# Mutating a minibinder against dTDP-4-dehydrorhamnose reductase

A phenylalanine on a loop of the target, bacterial dTDP-4-dehydrorhamnose reductase, lies against two helices of the starting minibinder. All structures and outcomes here come from computation, not measurement.

Target: MKLLITGAGGQLGKEWVDFCKDHSIDYNSFSSNELDITDEDKVAKVIADAAPGVLINCAAYTKVDEAEENKQTALKINAESVKKLAAICKRYHVKMVHYSTDYVFAGNKSDKEESPEGYKEEDSPDPVNEYGYSKLKGEEAIKDSGCEFLLLRVSWLCGQYGHNFVKTMLRLGAERDVLSVVNDQFGSPTFADQVVEQTFELLQQNKTGTYHLSSDGMTTWFDFSKEIFKQKGINVNVNPVSSVDFPTKAKRPFFSKLSTQKISNVDGVLILDWKAGLQRLLKQL

Starting binder: RRELIIEILMDLASELGLDPGIYVGIFISIMEEDFKDVTDPEELREKMRAFMERNADIFNFEEV

Folding the sequences together gives this model.
């Protein structure tokens, strides 16, 4: 199995490159600077030349709040380019792995009350913001392409590379005695090294379709920050605050937990609770 | 006072392309404390701009 990795300079892409090196997997990788997925002709040439069995697409427009004012750019990258990428993968008989988001769901309080285990893969999307809408359109393009695919939704992505909530809390906690963190948004962090491990196991078992990849359990940003400081031994007073008092350009869901039930039925896949996943990440930092 | 800080933050976020995202509550609370003695709105705006530029690496943090 030869992998082609797009978006290799990002948080998840760098974890994929590390995984390939550590497991002696044959691969080619391209940062978004080296291969822009909007350049259809170059993408087709790279795929033809590399002749991969699987394409790992880690490239996306990822700026959630900016998407509210840049809808066409978000759609161009997350939907139109993904459609063309899926068509190219179909033409060259390449299996496409694509990462999507919990923001494809509405995240209403009633959804938490009715299904506290989280959104299932078969639940109907109703995107909470423009970023989520653009990603949903990319999902639809893949499903309609006839390409063999894995479509993998993640939430609250954290890892050793790039910028994420864990690294931000460690920086601010080193500088501050008090932080105020929103306590009314419920979900589960997803750890990039686990995402790669879980994706690879699904590939080895020839799985297709949609899977939710997240940690077991549920938390809030407030409780997550407190656990980060607890595990790291950092003395910071964390005060809870309400999201209604602090507007954002893009709406964030009250509830965005992704159910792990489907992937939990796949033998050989490891799913950690979010506290254990955090512990593993903090050893890497 | 908080309303003024929120208004300036959102205006600067748009101007600078540095959205606080999920950190909005954290940053507003920090700015309220750090700039509590700043009474001139223009001075407040400049201090907030400098804070955002100094912390640009954690703004616009990313989904997948």
């Amino acid at each position: 199995m030869k992998l082609l990795i797009t978006g290799a300079g990002g948080q998840l892409g760098k974890e994929w490159v590390d995984f390939c090196k550590d497991h002696s997997i044959d691969y080619n990788s391209f940062s978004s600077n080296e291969l822009d997925i909007t350049d259809e002709d170059k993408v087709a040439k790279v795929i033809a030349d590399a002749a991969p069995g699987v394409l790992i697409n880690c490239a996306a427009y990822t700026k959630v709040d900016e998407a509210e004012e840049n809808k066409q750019t978000a759609l161009k990258i997350n939907a139109e380019s993904v459609k063309k990428l899926a068509a190219i993968c179909k033409r060259y008989h390449v299996k496409m792995v694509h990462y999507s988001t919990d923001y494809v769901f509405a995240g209403n309080k009633s959804d938490k009350e009715e299904s506290p285990e989280g959104y299932k893969e078969e639940d109907s999307p109703d995107p909470v913001n423009e970023y989520g809408y653009s990603k949903l359109k990319g999902e639809e393009a893949i499903k309609d392409s006839g390409c063999e695919f894995l479509l993998l939704r993640v939430s609250w992505l954290c890892g050793q590379y790039g910028h994420n909530f864990v690294k931000t809390m460690l920086r601010l906690g080193a500088e501050r005695d008090v932080l105020s963190v929103v306590n009314d948004q419920f979900g589960s962090p997803t750890f990039a090294d686990q995402v790669v491990e879980q994706t690879f196991e699904l590939l080895q078992q020839n799985k297709t379709g949609t899977y939710h990849l997240s940690s077991d359990g549920m938390t809030t940003w407030f409780d997550f920050s407190k656990e980060i400081f607890k595990q790291k031994g950092i003395n910071v007073n964390v005060n809870p605050v309400s999201s209604v008092d602090f507007p954002t350009k893009a709406k964030r869901p009250f509830f965005s937990k992704l159910s792990t039930q489907k992937i939990s039925n796949v033998d050989g896949v490891l799913i950690l609770d979010w506290k254990a996943g955090l512990q593993r990440l903090l050893k890497q930092l | 006072r908080r309303e003024l800080i929120i208004e300036i933050l959102m205006d600067l976020a748009s101007e600078l392309g540095l959205d606080p995202g999920i950190y909005v509550g954290i940053f507003i609370s920090i700015m309220e404390e750090d700039f509590k003695d700043v009474t001139d709105p223009e001075e407040l705006r400049e201090k907030m701009r400098a804070f955002m530029e100094r912390n640009a690496d954690i703004f616009n943090f990313e989904e997948v």

That phenylalanine is F246. Residues numbered above 64 belong to the target; the rest are the binder's unless marked otherwise. Each mutant is made from and compared with the best design so far, and is carried forward only if it ranks better.

## D34→V, V64→Q

Problem: What happens when helix 2 loses an acid and the tail gains an amide?

Solution: Predicted affinity falls sharply. V34 cannot keep aspartate's salt bridge to R176, while Q64, like valine, only grazes the target. The lost charge pair is the likelier cause, though neither mutation is tested alone.

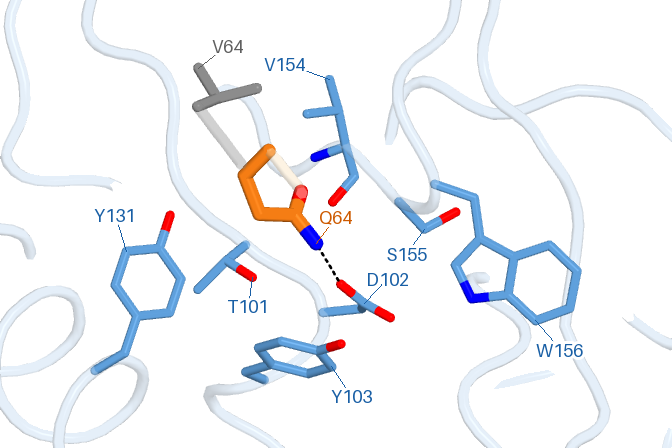
V64→Q, old side chain gray and new orange, with target Y103, Y131 and W156 in blue. Throughout, dashed lines are the polar contacts of just the one model drawn; the text goes by what most predictions agree on, which may be fewer bonds.

## I22→P, V24→F, N55→Y

Problem: How do three new rings fare?

Solution: The mutant ranks worse. F24 adds P247, and Y55 trades a hydrogen bond with R171 for one with E175. However, loop residue 22 stops packing against F165, W221 and R252, and D19 loses its K249 salt bridge, perhaps outweighing those gains.

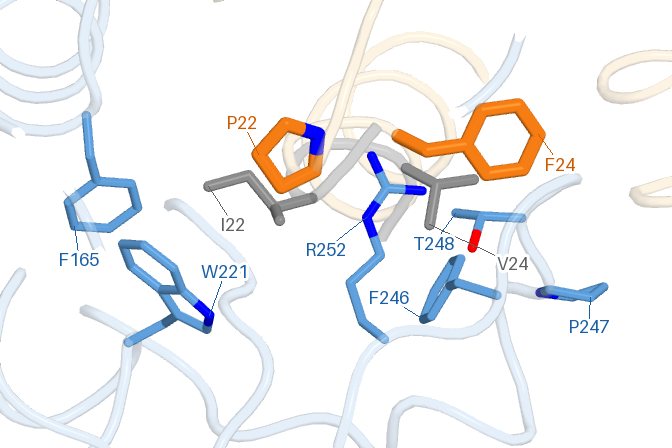
V24→F and I22→P with target F165, W221 and F246.

## G21→K, I22→L, I26→L

Problem: What do a lysine and two leucines do?

Solution: They give a much poorer predicted binder. K21 makes a backbone hydrogen bond to D65, but L22 loses R252, and residue 26 shifts from M169 and V181 to L172 and L179. The D19–K249 salt bridge also breaks, leaving no single culprit.

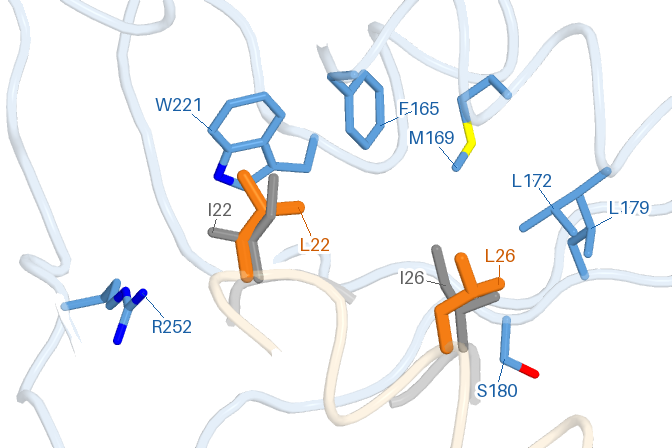
I26→L and I22→L with target M169, L172 and W221.

## V24→F, F27→T, E63→D

Problem: What if helix 2's phenylalanine moves and a tail acid shortens?

Solution: Predicted affinity falls. F24 again adds P247, and D63 leaves target V64 while hydrogen bonding to Y103 and Y131. Neither residue at 27 touches the target steadily. These contacts do not explain the decline.

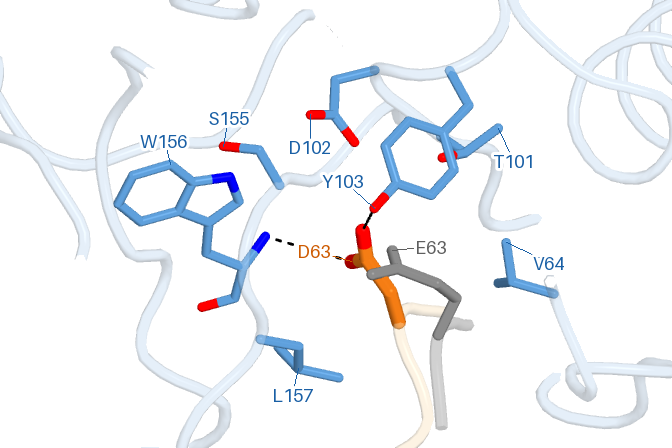
E63→D with target V64 and Y103.

## D34→Q, D57→H, V64→E

Problem: Does it matter where the acids sit?

Solution: This arrangement ranks far worse. Q34 only hydrogen bonds to R176, H57 loses the R171 salt bridge, and E64 brings negative charge near D102. Lost attraction and added repulsion may both contribute.

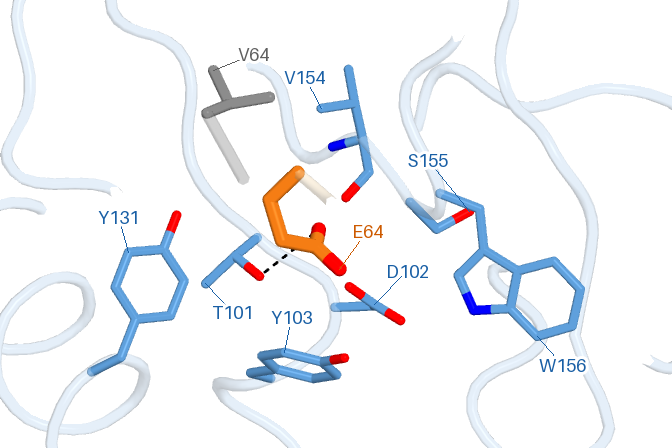
V64→E with target D102 and Y131, the old binder overlaid on the new pose.

## R2→G, Y23→R, I30→A

Problem: What follows from trimming two side chains and replacing a tyrosine?

Solution: The combination is predicted to diminish binding greatly. G2 loses F246, while A30 still reaches R176. R23 gives up tyrosine's M169 contact and T168 hydrogen bond; a charge may suit this largely nonpolar patch poorly.

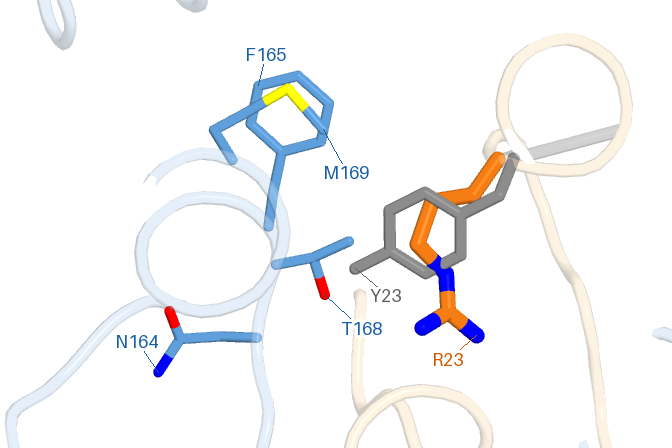
Y23→R with target F165, T168 and M169.

## F61→H, E63→D

Problem: How does the tail respond to histidine and a shorter acid?

Solution: Predicted affinity is essentially unchanged. H61 lies against N164 as phenylalanine does. D63 loses target V64 but bonds to Y103 and R252, possibly an even trade.

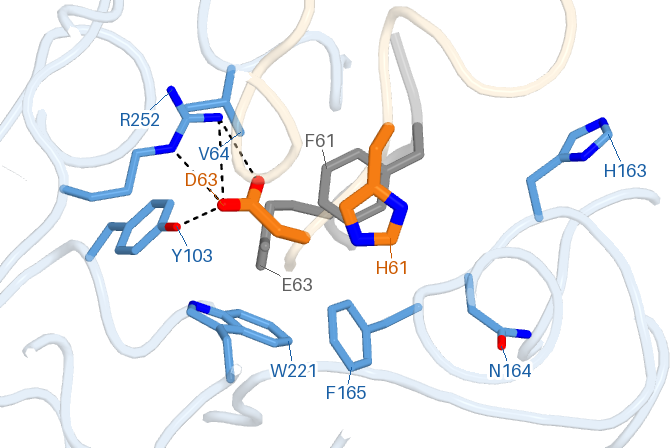
E63→D and F61→H with target Y103, N164 and R252, the old binder overlaid on the new pose.

## M10→Q, I26→T

Problem: What if two nonpolar helix residues turn polar?

Solution: Predicted affinity rises, and both mutations are carried forward. T26 exchanges packing against M169 and V181 for a hydrogen bond to the S180 backbone, and S29 also bonds to S180. A small hydroxyl group plausibly suits this target strand. Residue 10 goes from brushing P247 to no lasting contact, though its contribution cannot be excluded.

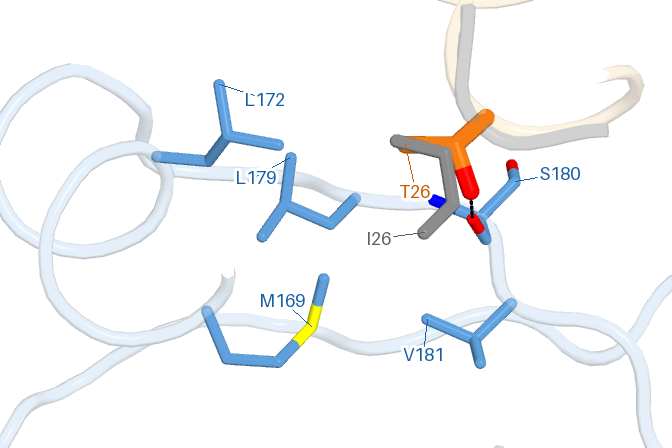
I26→T with target M169, S180 and V181.

## Q10→M, I22→V, T26→I

Problem: What does reversing those mutations while shortening residue 22 do?

Solution: The result ranks worse. I26 regains M169 and V181 and bonds to S180 through its backbone, but lacks the hydroxyl. V22 keeps W221 and loses F165. Either the reversions or the smaller side chain could be responsible.

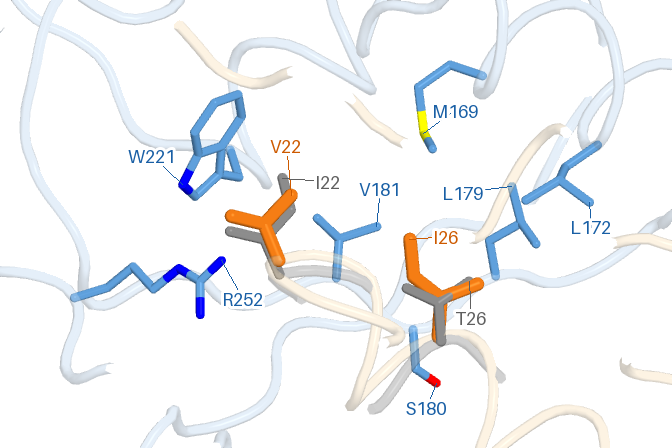
T26→I and I22→V with target M169, S180 and W221.

## G25→A, F59→M, E63→G

Problem: How do an added methyl and a remodelled tail fare?

Solution: They are predicted to boost binding, and all three join the best design so far. A25 rests against F246, which glycine only skims. G63 gives up target V64, Y103 and R252 for a backbone-to-backbone hydrogen bond with target T62, perhaps helped by glycine's flexibility. Residue 59 has no stable target contact either way. No mutation earns sole credit.

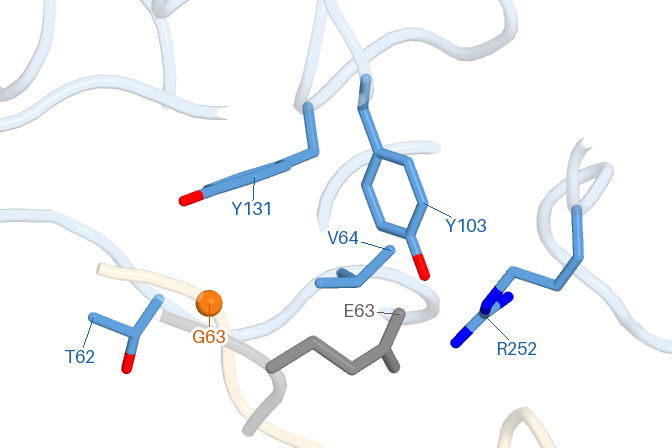
E63→G with target T62, Y103 and R252.

## I6→V, D19→E, V24→H

Problem: What comes of a valine, a longer acid and a histidine?

Solution: This is a poorer predicted binder. V6 remains peripheral, while E19 and H24 add hydrogen bonds to the backbones of target V64 and P247, respectively. Losses elsewhere may outweigh these: G21 lets go of D65, I22 of R252, and F61 of W221.

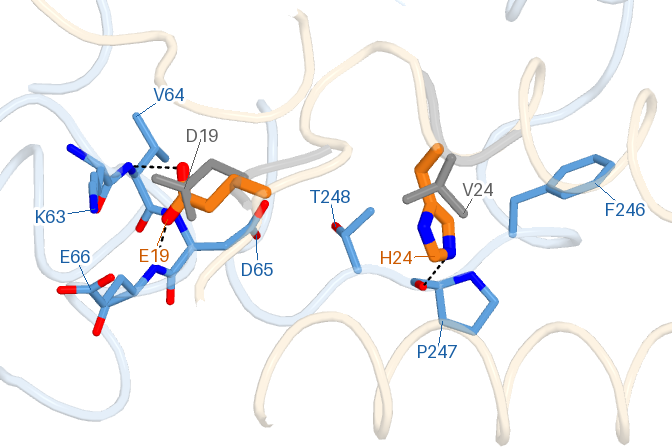
D19→E and V24→H with target D65, F246 and P247.

## D19→E, F27→V

Problem: What if the longer acid accompanies a smaller residue 27?

Solution: The ranking holds steady. E19 trades hydrogen bonds to the D65 and E66 backbones for a K249 salt bridge. V27 loses L172 while Y23 regains M169, so the changes may cancel.

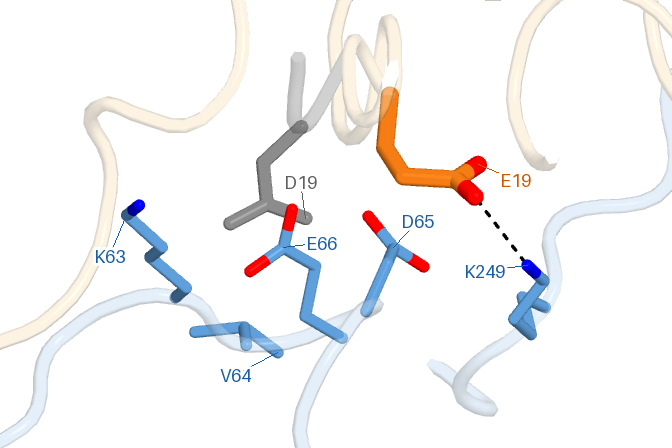
D19→E with target D65, E66 and K249.

## A25→L, T26→I, F61→I

Problem: How do three branched hydrocarbons fit?

Solution: Predicted affinity drops steeply. L25 adds V182, but I26 loses the S180 hydrogen bond, and residue 61 moves from W221 to H163 and N164. The Y23–T168 bond and V24–F246 packing also go, suggesting that added bulk displaces helix 2.

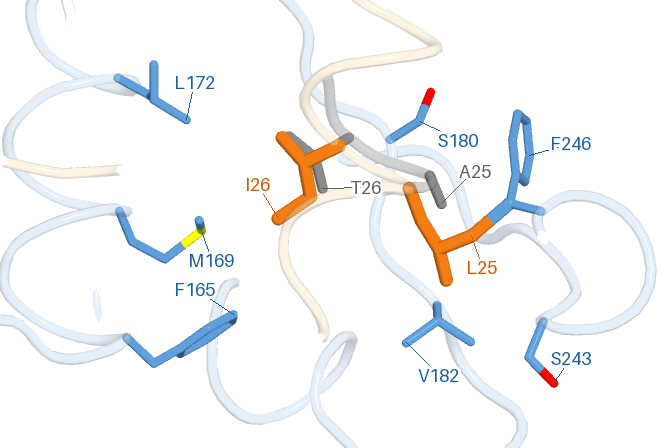
T26→I and A25→L with target S180, V182 and F246.

## D19→E, I22→P

Problem: What do glutamate and proline do in the loop before helix 2?

Solution: The mutant ranks about the same. E19 keeps aspartate's bonds to the target backbone and adds target V64. P22 loses F165 but, unlike the earlier proline, stays against W221 and R252, which may explain the tolerance.

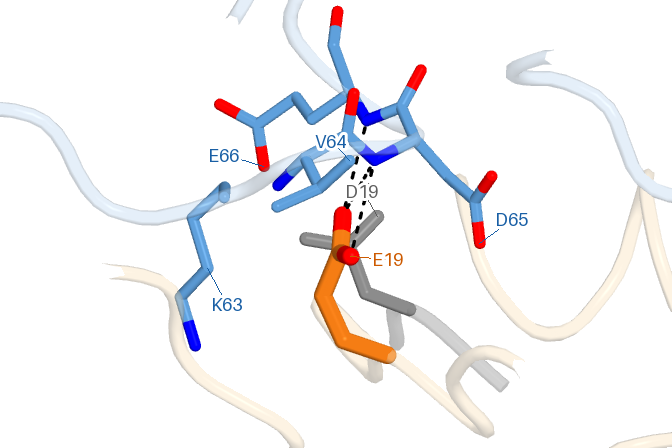
D19→E with target K63, V64, D65 and E66.

## I22→P, A25→G

Problem: What if proline is paired with glycine at 25?

Solution: Predicted binding is comparable. P22 again holds W221 and R252 without F165, and G25 scarcely reaches F246. Alanine's methyl therefore seems dispensable, at least alongside proline.

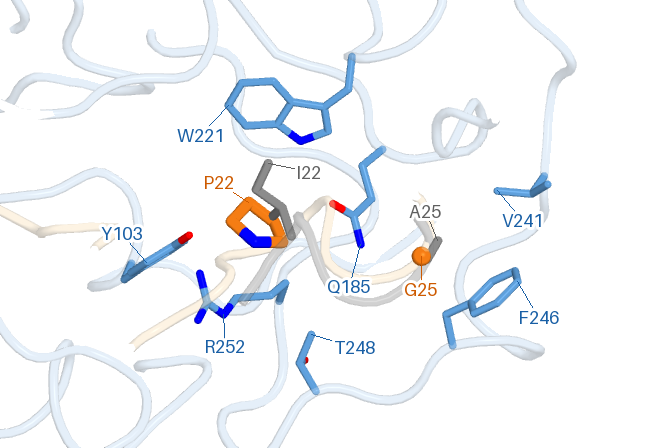
I22→P and A25→G with target W221, F246 and R252.

## G21→Y, D57→W

Problem: How do two large aromatics behave in the loops?

Solution: They rank far worse. Y21 leans on D65, T248 and R252, but both it and D19 lose hydrogen bonds to D65. W57 touches R171 without aspartate's salt bridge. The added packing apparently cannot replace these polar contacts.

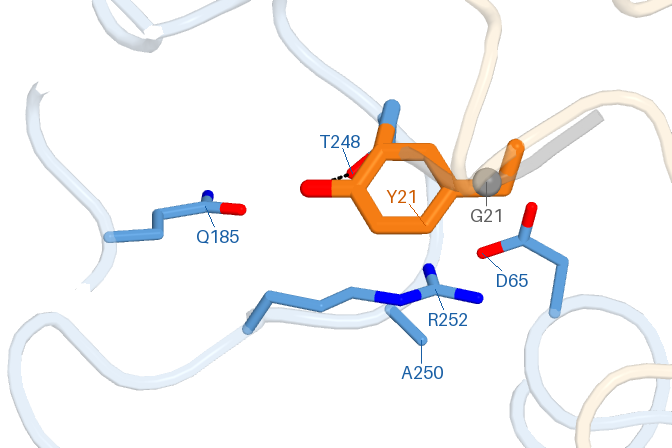
G21→Y with target D65, T248 and R252.

## Q10→T, I22→Q

Problem: What happens with threonine in helix 1 and glutamine in the loop?

Solution: The mutant is a far poorer predicted binder, and its placement is too uncertain to assign contacts. Polar glutamine may be a poor substitute for isoleucine against F165 and W221, but T10 could also matter.

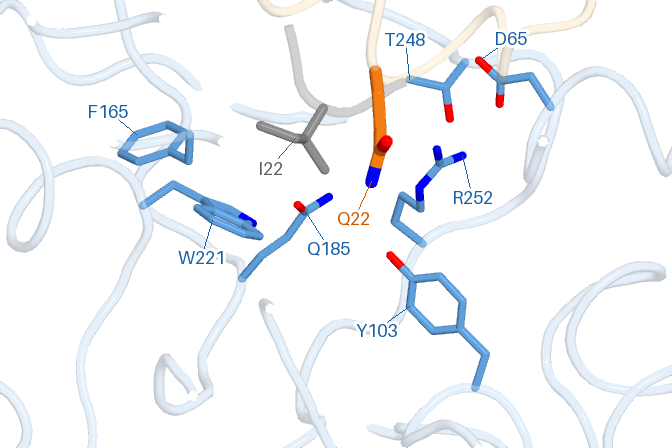
I22→Q with target F165, W221 and R252, the mutant overlaid on the earlier design's pose.

## What the target wants from a binder

The best design overall carries M10→Q, G25→A, I26→T, F59→M and E63→G. It ranks better than the start, with a confidently predicted interface.

Final binder: RRELIIEILQDLASELGLDPGIYVATFISIMEEDFKDVTDPEELREKMRAFMERNADIMNFEGV

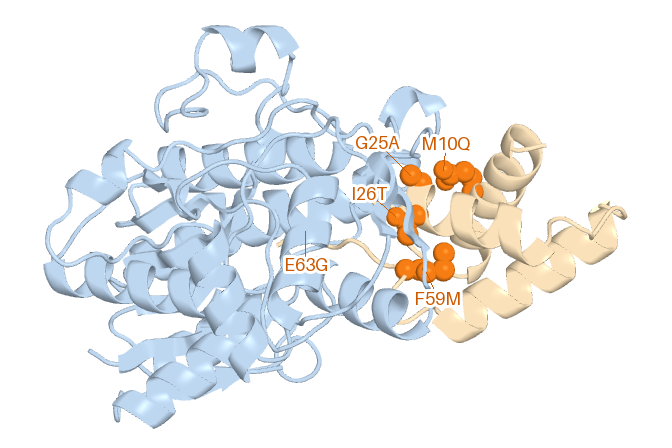
The final complex, target pale blue and binder pale orange, with side chains that differ from the start as orange spheres.

Because mutations come in groups, individual preferences are inferred. The predictions favor a nonpolar centre: isoleucine, or sometimes proline, at 22 against W221, tyrosine at 23 against F165 and T168, and compact V24 and A25 beside F246, which R2 and I28 also touch.

Around that centre, they favor threonine at 26 for the S180 backbone, acids at 34 and 57 for R176 and R171, and glycines at 21 and 63 for backbone hydrogen bonds. Position 19 can accept either acid.

They disfavor removing the acids that pair with arginines, adding one near D102, making 22 polar or 23 charged, and putting bulky side chains at 21, 24 or 25.